Engineer: The target is a protein-tyrosine-phosphatase from ticks (Ixodoidea), possibly just one domain of it: MDSSDEEVSGDYLKPATPLKIDWLDLSMFGYPDSVGLSGLPGCKFKDSWRDTAHDLEYLKLEDVSDVFVLCTRGELTLYRVPSLLTEYESHGITVHHHPFQDGTAPGIEQVLNILKEIGKVIEQGKRALVHCFGGLGRTGVVAACLLLNLDDGVTPEYVVRKVQELRGTRAIQTVKQYNFIHDFRSLRDMYLGDSDSKLATE

The starting binder is a nanobody, numbered sequentially rather than by an antibody scheme: EVQLVESGGGLVQPGGSLRLSCAASDYWFFFRQTGWYRQAPGKGREFVAAITRLGETEYADSVKGRFTISRDNSKNTVYLQMNSLRAEDTAVYYCAASLRLGRDYNYWGQGTQVTVSS

Backbone model:
Amino acid sequence: MDSSDEEVSGDYLKPATPLKIDWLDLSMFGYPDSVGLSGLPGCKFKDSWRDTAHDLEYLKLEDVSDVFVLCTRGELTLYRVPSLLTEYESHGITVHHHPFQDGTAPGIEQVLNILKEIGKVIEQGKRALVHCFGGLGRTGVVAACLLLNLDDGVTPEYVVRKVQELRGTRAIQTVKQYNFIHDFRSLRDMYLGDSDSKLATE
Amino acid sequence: EVQLVESGGGLVQPGGSLRLSCAASDYWFFFRQTGWYRQAPGKGREFVAAITRLGETEYADSVKGRFTISRDNSKNTVYLQMNSLRAEDTAVYYCAASLRLGRDYNYWGQGTQVTVSS
Repeated sequence: MDSSDEEVSGDYLKPATPLKIDWLDLSMFGYPDSVGLSGLPGCKFKDSWRDTAHDLEYLKLEDVSDVFVLCTRGELTLYRVPSLLTEYESHGITVHHHPFQDGTAPGIEQVLNILKEIGKVIEQGKRALVHCFGGLGRTGVVAACLLLNLDDGVTPEYVVRKVQELRGTRAIQTVKQYNFIHDFRSLRDMYLGDSDSKLATE
Repeated sequence: EVQLVESGGGLVQPGGSLRLSCAASDYWFFFRQTGWYRQAPGKGREFVAAITRLGETEYADSVKGRFTISRDNSKNTVYLQMNSLRAEDTAVYYCAASLRLGRDYNYWGQGTQVTVSS
């Protein structure tokens, strides 16, 4: 804390805005309000400075038990929350750190592990948060893949639209991300089928 | 490694009831369909019941109205409630799970014996 900012920023003493969490509509699968999407808690970037403790307390008030962090450690440092993963644990929030580069898509194995871990959380009646830096792009890809995994009757175009309705038109940001979403089911079936082929051949 | 573990089999009198359980060790979130098959001595394996992730059910005609399949996501478990049991229900009951819709199952349990005898 710099002494030059004692009361100069009096506007920053106003009540903190709660972290914006948008909840996926999974009610038809029995998981109402169980997976939330947000930007980076405690993020300090340019002229916008969030309070890490307040954001984490808000997650506790929302009964978030588990958090899926898609940011790299370098990003956590860049956005001035290098201790965020430890802060989660000290607040009793279980951390699932699955980093991949901004603007990219995960590998199929990585996203399936993310979905499996999310599944275990929400199947216990618990709430999970998924976030990257902006809660757009990477978070959107994971959300879209989750919907595609749960509902055989929807198209990739439909789930992209649903995620965009929830997080805004920039919720999926790059060609790599759109392509991954469109390829997800084929990649999933191939990956899981190869594992089954090993088991089936005994 | 994915394992399906059945339990709840046993000896029961005609007209009695049993509840079979099948717990999955992994991949539960990816199973699109789970179900039960049975095999009596000297016979082929026959379909009993199936349930999708969305709860849609299917039953063999021979068990319809007497057996109920259900699932519990909190325990990664599928159940078969068997009521009004008959001698012809005597069989080894196998749990099955598929990564695809339909009866092309990828994973099988080792089976649990159900014996209906007076």

What is the site like?

Analyst: It is mostly helical, with hydrophobic target residues such as L112, L115, L150 and L192 among charged ones such as K116, E123, D152 and D189. Every structure and binding outcome here comes from computation, with no experimental measurement behind it.

Engineer: Is F29W, in the binder's CDR1, a mutation I'd regret ordering?

Analyst: No, it improves predicted binding. Phenylalanine lies against target L115, G119, I122, L146 and L150. Tryptophan keeps much of that patch, reaches target E123 and hydrogen-bonds to target Y31, so its larger ring and NH donor probably suit this spot. The pose shifts, bringing binder V2 onto target L192 and breaking the salt bridge from binder R32 to target D152. This variant becomes the parent.

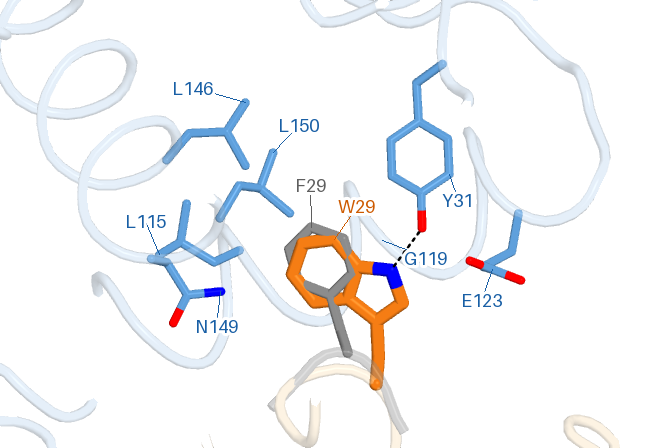
F29W, with the old side chain gray, the new one orange, and target residues including Y31, L115 and E123 blue. Only one of the repeated predictions is pictured each time, with dashes for its possible hydrogen bonds; some don't hold up in repeat predictions, and the text doesn't count them.

Engineer: Is binding diminished in the R32Q/R100K variant?

Analyst: Yes, it is predicted to be diminished. In CDR1, Q32 hydrogen-bonds to the target backbone at N149 and D152, where arginine only grazed L150. In CDR3, K100 keeps the salt bridge to target D189 but drops the one to D152. The pose moves, and binder W29 loses its bond to target Y31. Those losses may outweigh the gains, though neither mutation can be singled out.

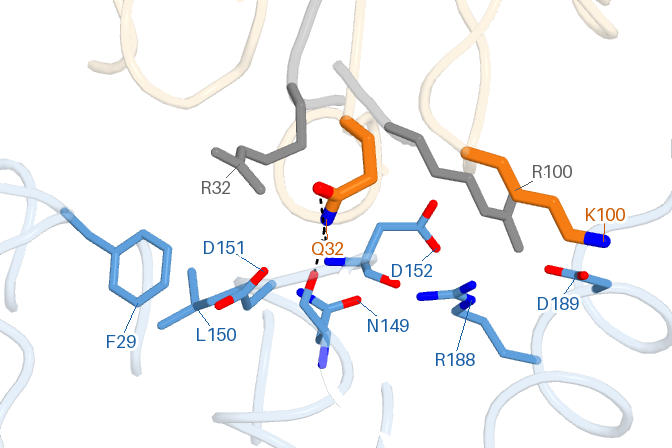
R32Q/R100K with target N149, D152 and D189.

Engineer: Does W29F/L101I raise, lower or preserve binding?

Analyst: It lowers computed binding. F29 still covers the hydrophobic patch, but its ring cannot donate the hydrogen bond to target Y31, and the pose shifts again. CDR3 position 101 has no lasting contact either way. The result is consistent with undoing the earlier tryptophan gain.

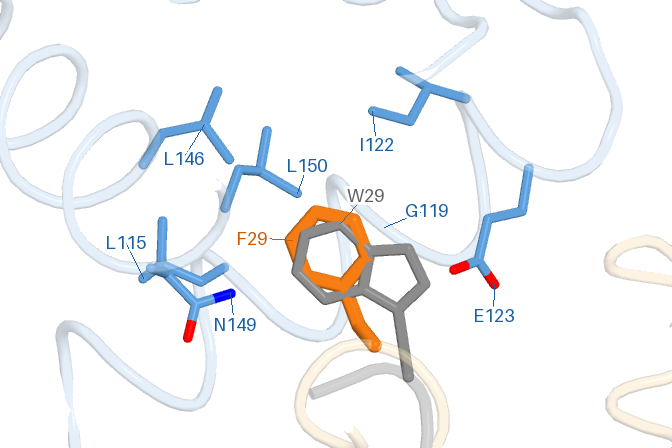
W29F with target L115, I122, L146 and L150.

Engineer: Would I regret R53P, binding-wise?

Analyst: Probably; predicted binding gets much worse. In the parent, this CDR2 arginine forms a salt bridge with target E123 and hydrogen-bonds to target Y31 and the backbone of target F29. Proline holds none of these contacts. It has neither the reach nor the charge, and its rigid ring might also distort the loop.

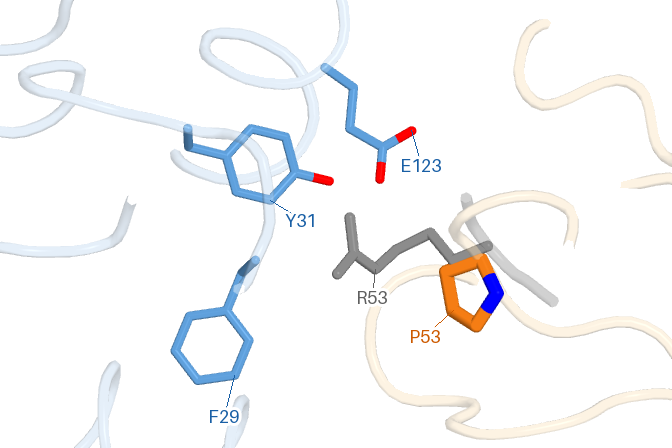
R53P with target F29, Y31 and E123.

Engineer: Does D26E/F30R/L54I diminish binding?

Analyst: Yes, severely in the prediction, which yields no reliable pose. In the parent's CDR1, D26 pairs with target K116, and F30 nestles against target L112, L115, K116 and N149. CDR2's L54 touches target F29. Putting arginine among leucines and beside a lysine is a plausible problem, but the other mutations could contribute.

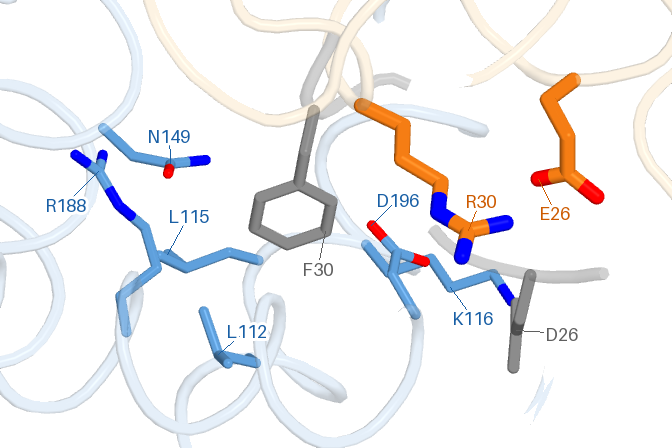
F30R and D26E with target L112, L115 and K116.

Engineer: Tell me whether L101T/Y107F raises, lowers or preserves binding.

Analyst: It raises modelled binding. Both positions are in CDR3. T101 makes a backbone hydrogen bond to target D152, where leucine had no stable partner. F107 stays on target L192 and touches G193 in place of D194, while binder L99 gains contact with target D189. The loop may sit better as a whole, with the credit unresolved. Both mutations join the parent.

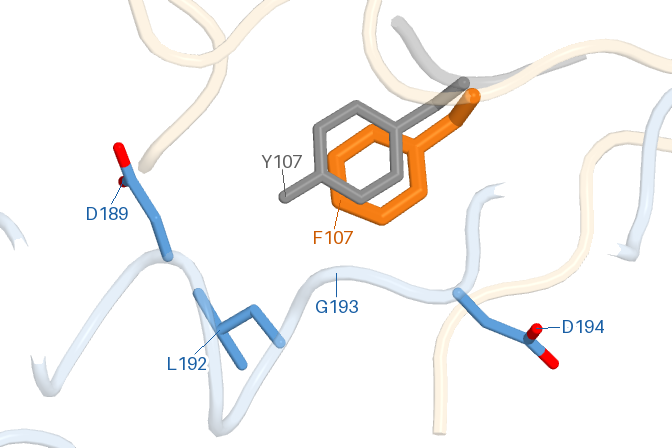
Y107F with target L192, G193 and D194.

Engineer: Is Y27W/R32Y/F107L something I'd regret ordering?

Analyst: Probably; expected binding falls sharply, and no dependable pose emerges. In the parent, Y27 of CDR1 and F107 both lean on target L192, while R32 hydrogen-bonds to the backbone of target L150. Enlarging one ring and removing the other may spoil the fit around that L192, although R32Y cannot be excluded.

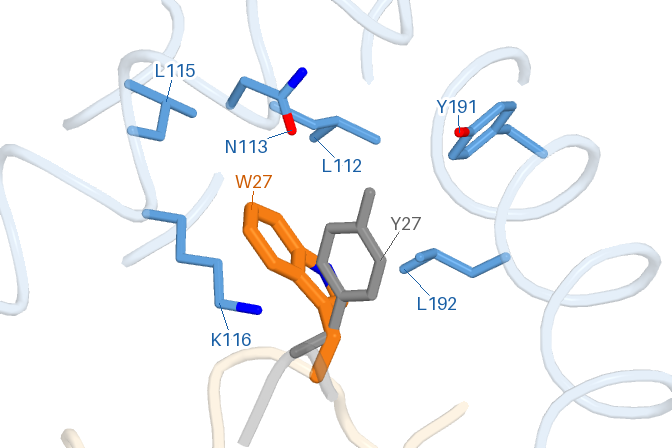
Y27W with target K116, Y191 and L192.

Engineer: Is binding diminished with L99E?

Analyst: Yes, predicted binding is greatly diminished, and the binder's placement becomes uncertain. This CDR3 leucine rests against target D189 and L192. Glutamate would put a negative charge beside an aspartate and give the target leucine a poorer partner, which likely explains the loss.

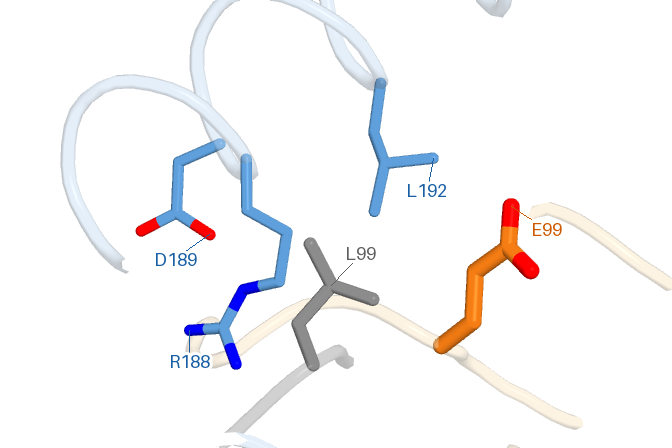
L99E with target R188, D189 and L192.

Engineer: Which way does R32M/R53L/T101R move binding, if at all?

Analyst: It lowers computed binding a great deal. M32 touches target D151 and D152 but gives up the hydrogen bond to L150. L53 trades a salt bridge with target E123 for packing against L150. R101 only brushes target D152, losing the backbone bond. Each position surrenders a polar interaction, and the added packing apparently cannot compensate.

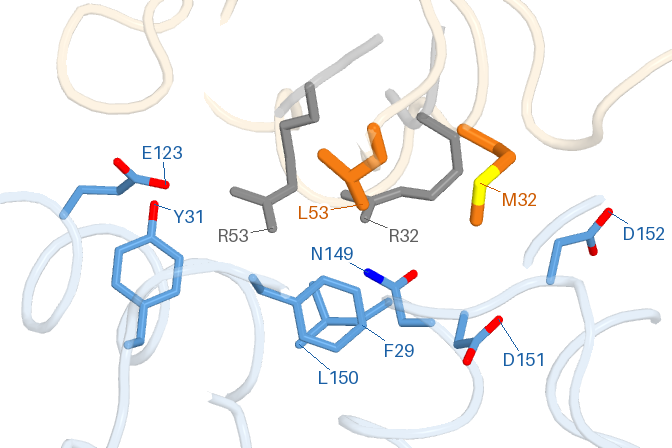
R32M and R53L with target E123, L150, D151 and D152.

Engineer: Would I regret ordering E58N?

Analyst: Not really; predicted binding is about the same. Neither side chain at this CDR2 position steadily meets the target. Elsewhere, binder R100 gains contact with target R185 and binder N106 hydrogen-bonds to target D194, without evident benefit. The parent keeps E58.

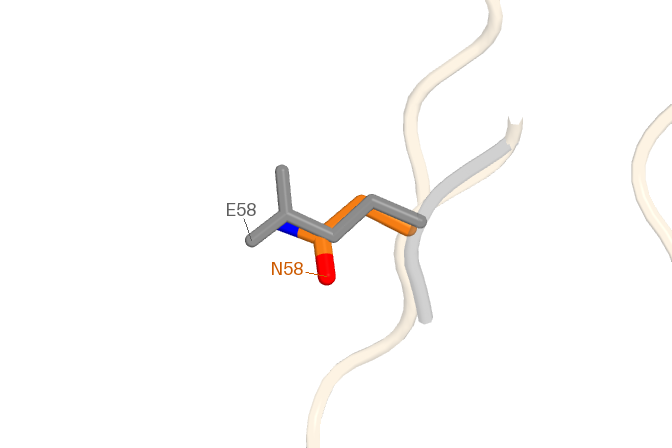
E58N, with no target residue near enough to draw.

Engineer: Is binding diminished in the W29D/L54K variant?

Analyst: Yes, according to the prediction. D29 merely skims target E123, abandoning tryptophan's bond to target Y31 and its packing against L115, L146 and L150. K54 loses leucine's contact with target F29. Both mutations put charge where hydrophobic surface was, so either could account for the decline.

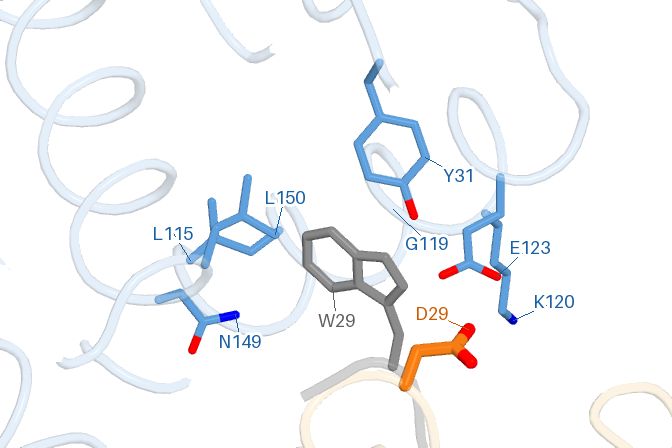
W29D with target Y31, L115, E123 and L150.

Engineer: Does W29F/G102D raise, lower or preserve binding?

Analyst: It lowers modelled binding. Binder F29 occupies the hydrophobic patch and makes a backbone hydrogen bond to target N149, but the bond to target Y31 disappears. CDR3 position 102 has no regular contact before or after. This again fits a preference for tryptophan, though replacing a flexible glycine could also matter.

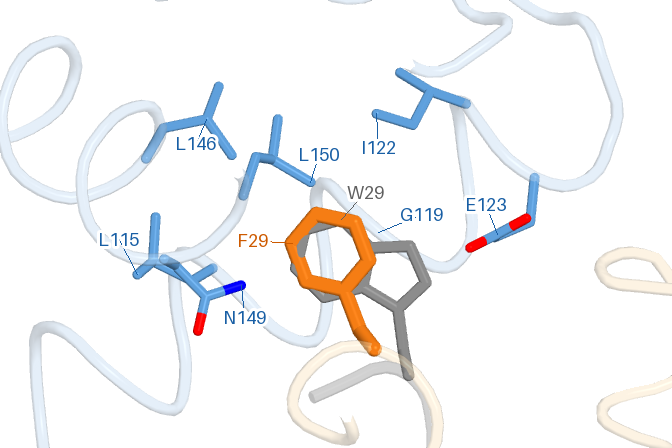
W29F with target L115, I122, N149 and L150.

Engineer: Binding-wise, would I regret F30D?

Analyst: Probably; predicted binding gets far worse, with no trustworthy pose. Aspartate removes the ring that lies against target L112, L115, K116 and N149. The nearby lysine might seem to invite an acid, but this spot appears to need nonpolar bulk. That would also fit the earlier variant containing F30R.

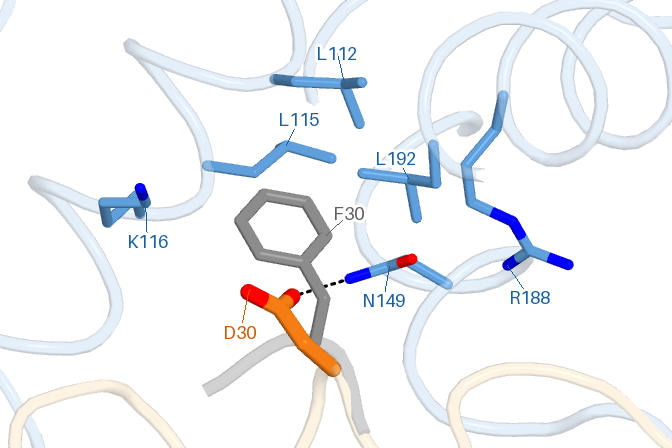
F30D with target L112, L115, K116 and N149.

Engineer: Does Y27V/F107D diminish binding?

Analyst: Yes, computed binding drops steeply, and the binder cannot be placed with confidence. The parent's Y27 contacts target K116 and L192, and its F107 contacts target L192 and G193. Valine is shorter and aspartate is charged, so the pair probably leaves that leucine poorly covered. Their separate effects are unknown.

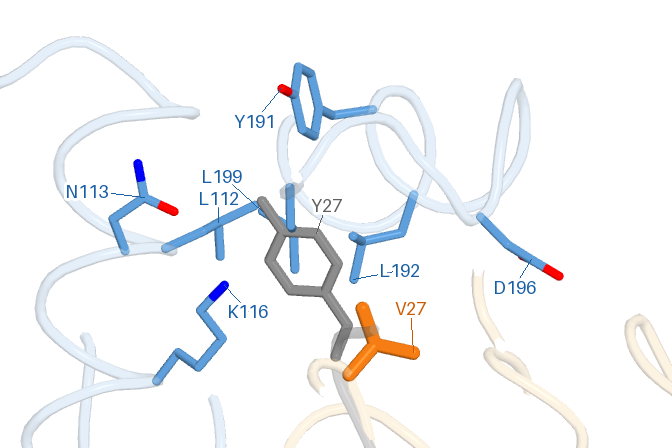
Y27V with target K116, Y191 and L192.

Engineer: Indicate whether W28L/R32A/L54V raises, lowers or preserves binding.

Analyst: It raises predicted binding. CDR1 position 28 has no persistent contact either way, A32 gives up arginine's contacts with target L150, and V54 stays against target F29. Those local changes don't explain the gain. However, binder R53 now hydrogen-bonds to the target backbone at N149 and L150, perhaps using space that R32 vacates, and binder V2 again rests on target L192. All three mutations carry forward together.

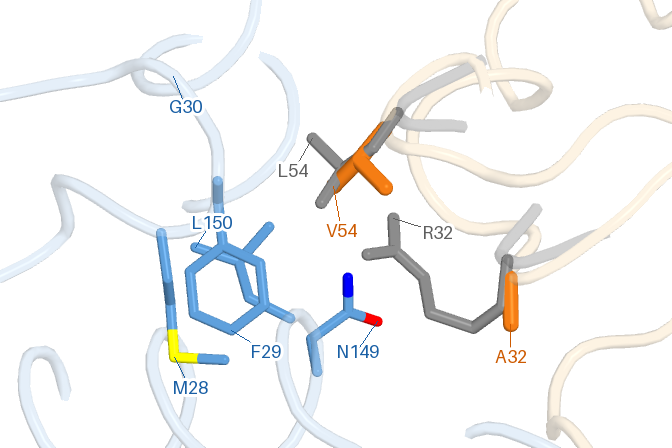
L54V and R32A with target F29, N149 and L150.

Engineer: Is Q33R one I'd regret ordering?

Analyst: Probably; expected binding gets worse. Neither residue at this CDR1 position makes steady contact with the target. Binder T101 loses its packing against target D152, which hints at an indirect effect, but the contacts offer no clear explanation. Q33 stays.

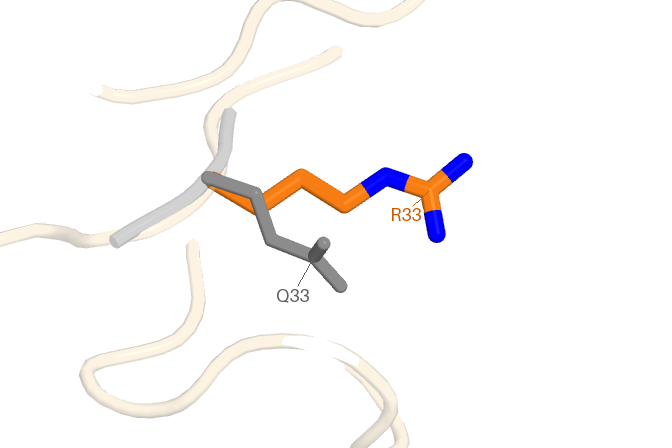
Q33R, with no target residue close enough to show.

Engineer: Which design comes out best overall?

Analyst: The one carrying W28L/F29W/R32A/L54V/L101T/Y107F, which has a confidently modelled interface and far better predicted binding than the start: EVQLVESGGGLVQPGGSLRLSCAASDYLWFFAQTGWYRQAPGKGREFVAAITRVGETEYADSVKGRFTISRDNSKNTVYLQMNSLRAEDTAVYYCAASLRTGRDYNFWGQGTQVTVSS

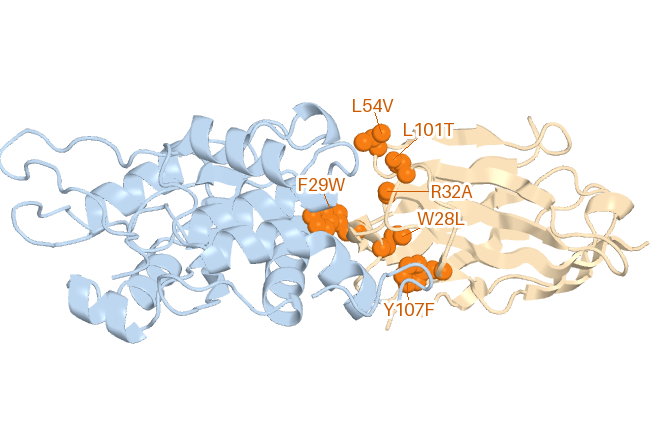
The whole final complex, with the target pale blue, the binder pale orange and side chains that differ from the start as orange spheres.

Engineer: So what does this target want from a binder?

Analyst: The predictions favor aromatic CDR1 residues on the target's hydrophobic helices: W29 against target L115, L146 and L150 with a hydrogen bond to Y31, and binder F30 against target L112 and L115. They also favor nonpolar cover for target L192 from binder Y27, L99 and F107, although only L99 is changed alone.

Around that core, they favor a long hydrogen-bond donor at binder position 53, namely arginine, and a modest hydrophobe at 54 facing target F29. Binder D26 and R100 pair with target K116 and D189 respectively, and binder T101 hydrogen-bonds to target D152. Binder position 32 can be small. Apart from R53, the evidence on these surrounding positions comes from combined mutations.

The predictions argue against acids at binder positions 30 and 99, smaller residues at 29, losing R53, replacing Y27 and F107 together, and arginine at 33.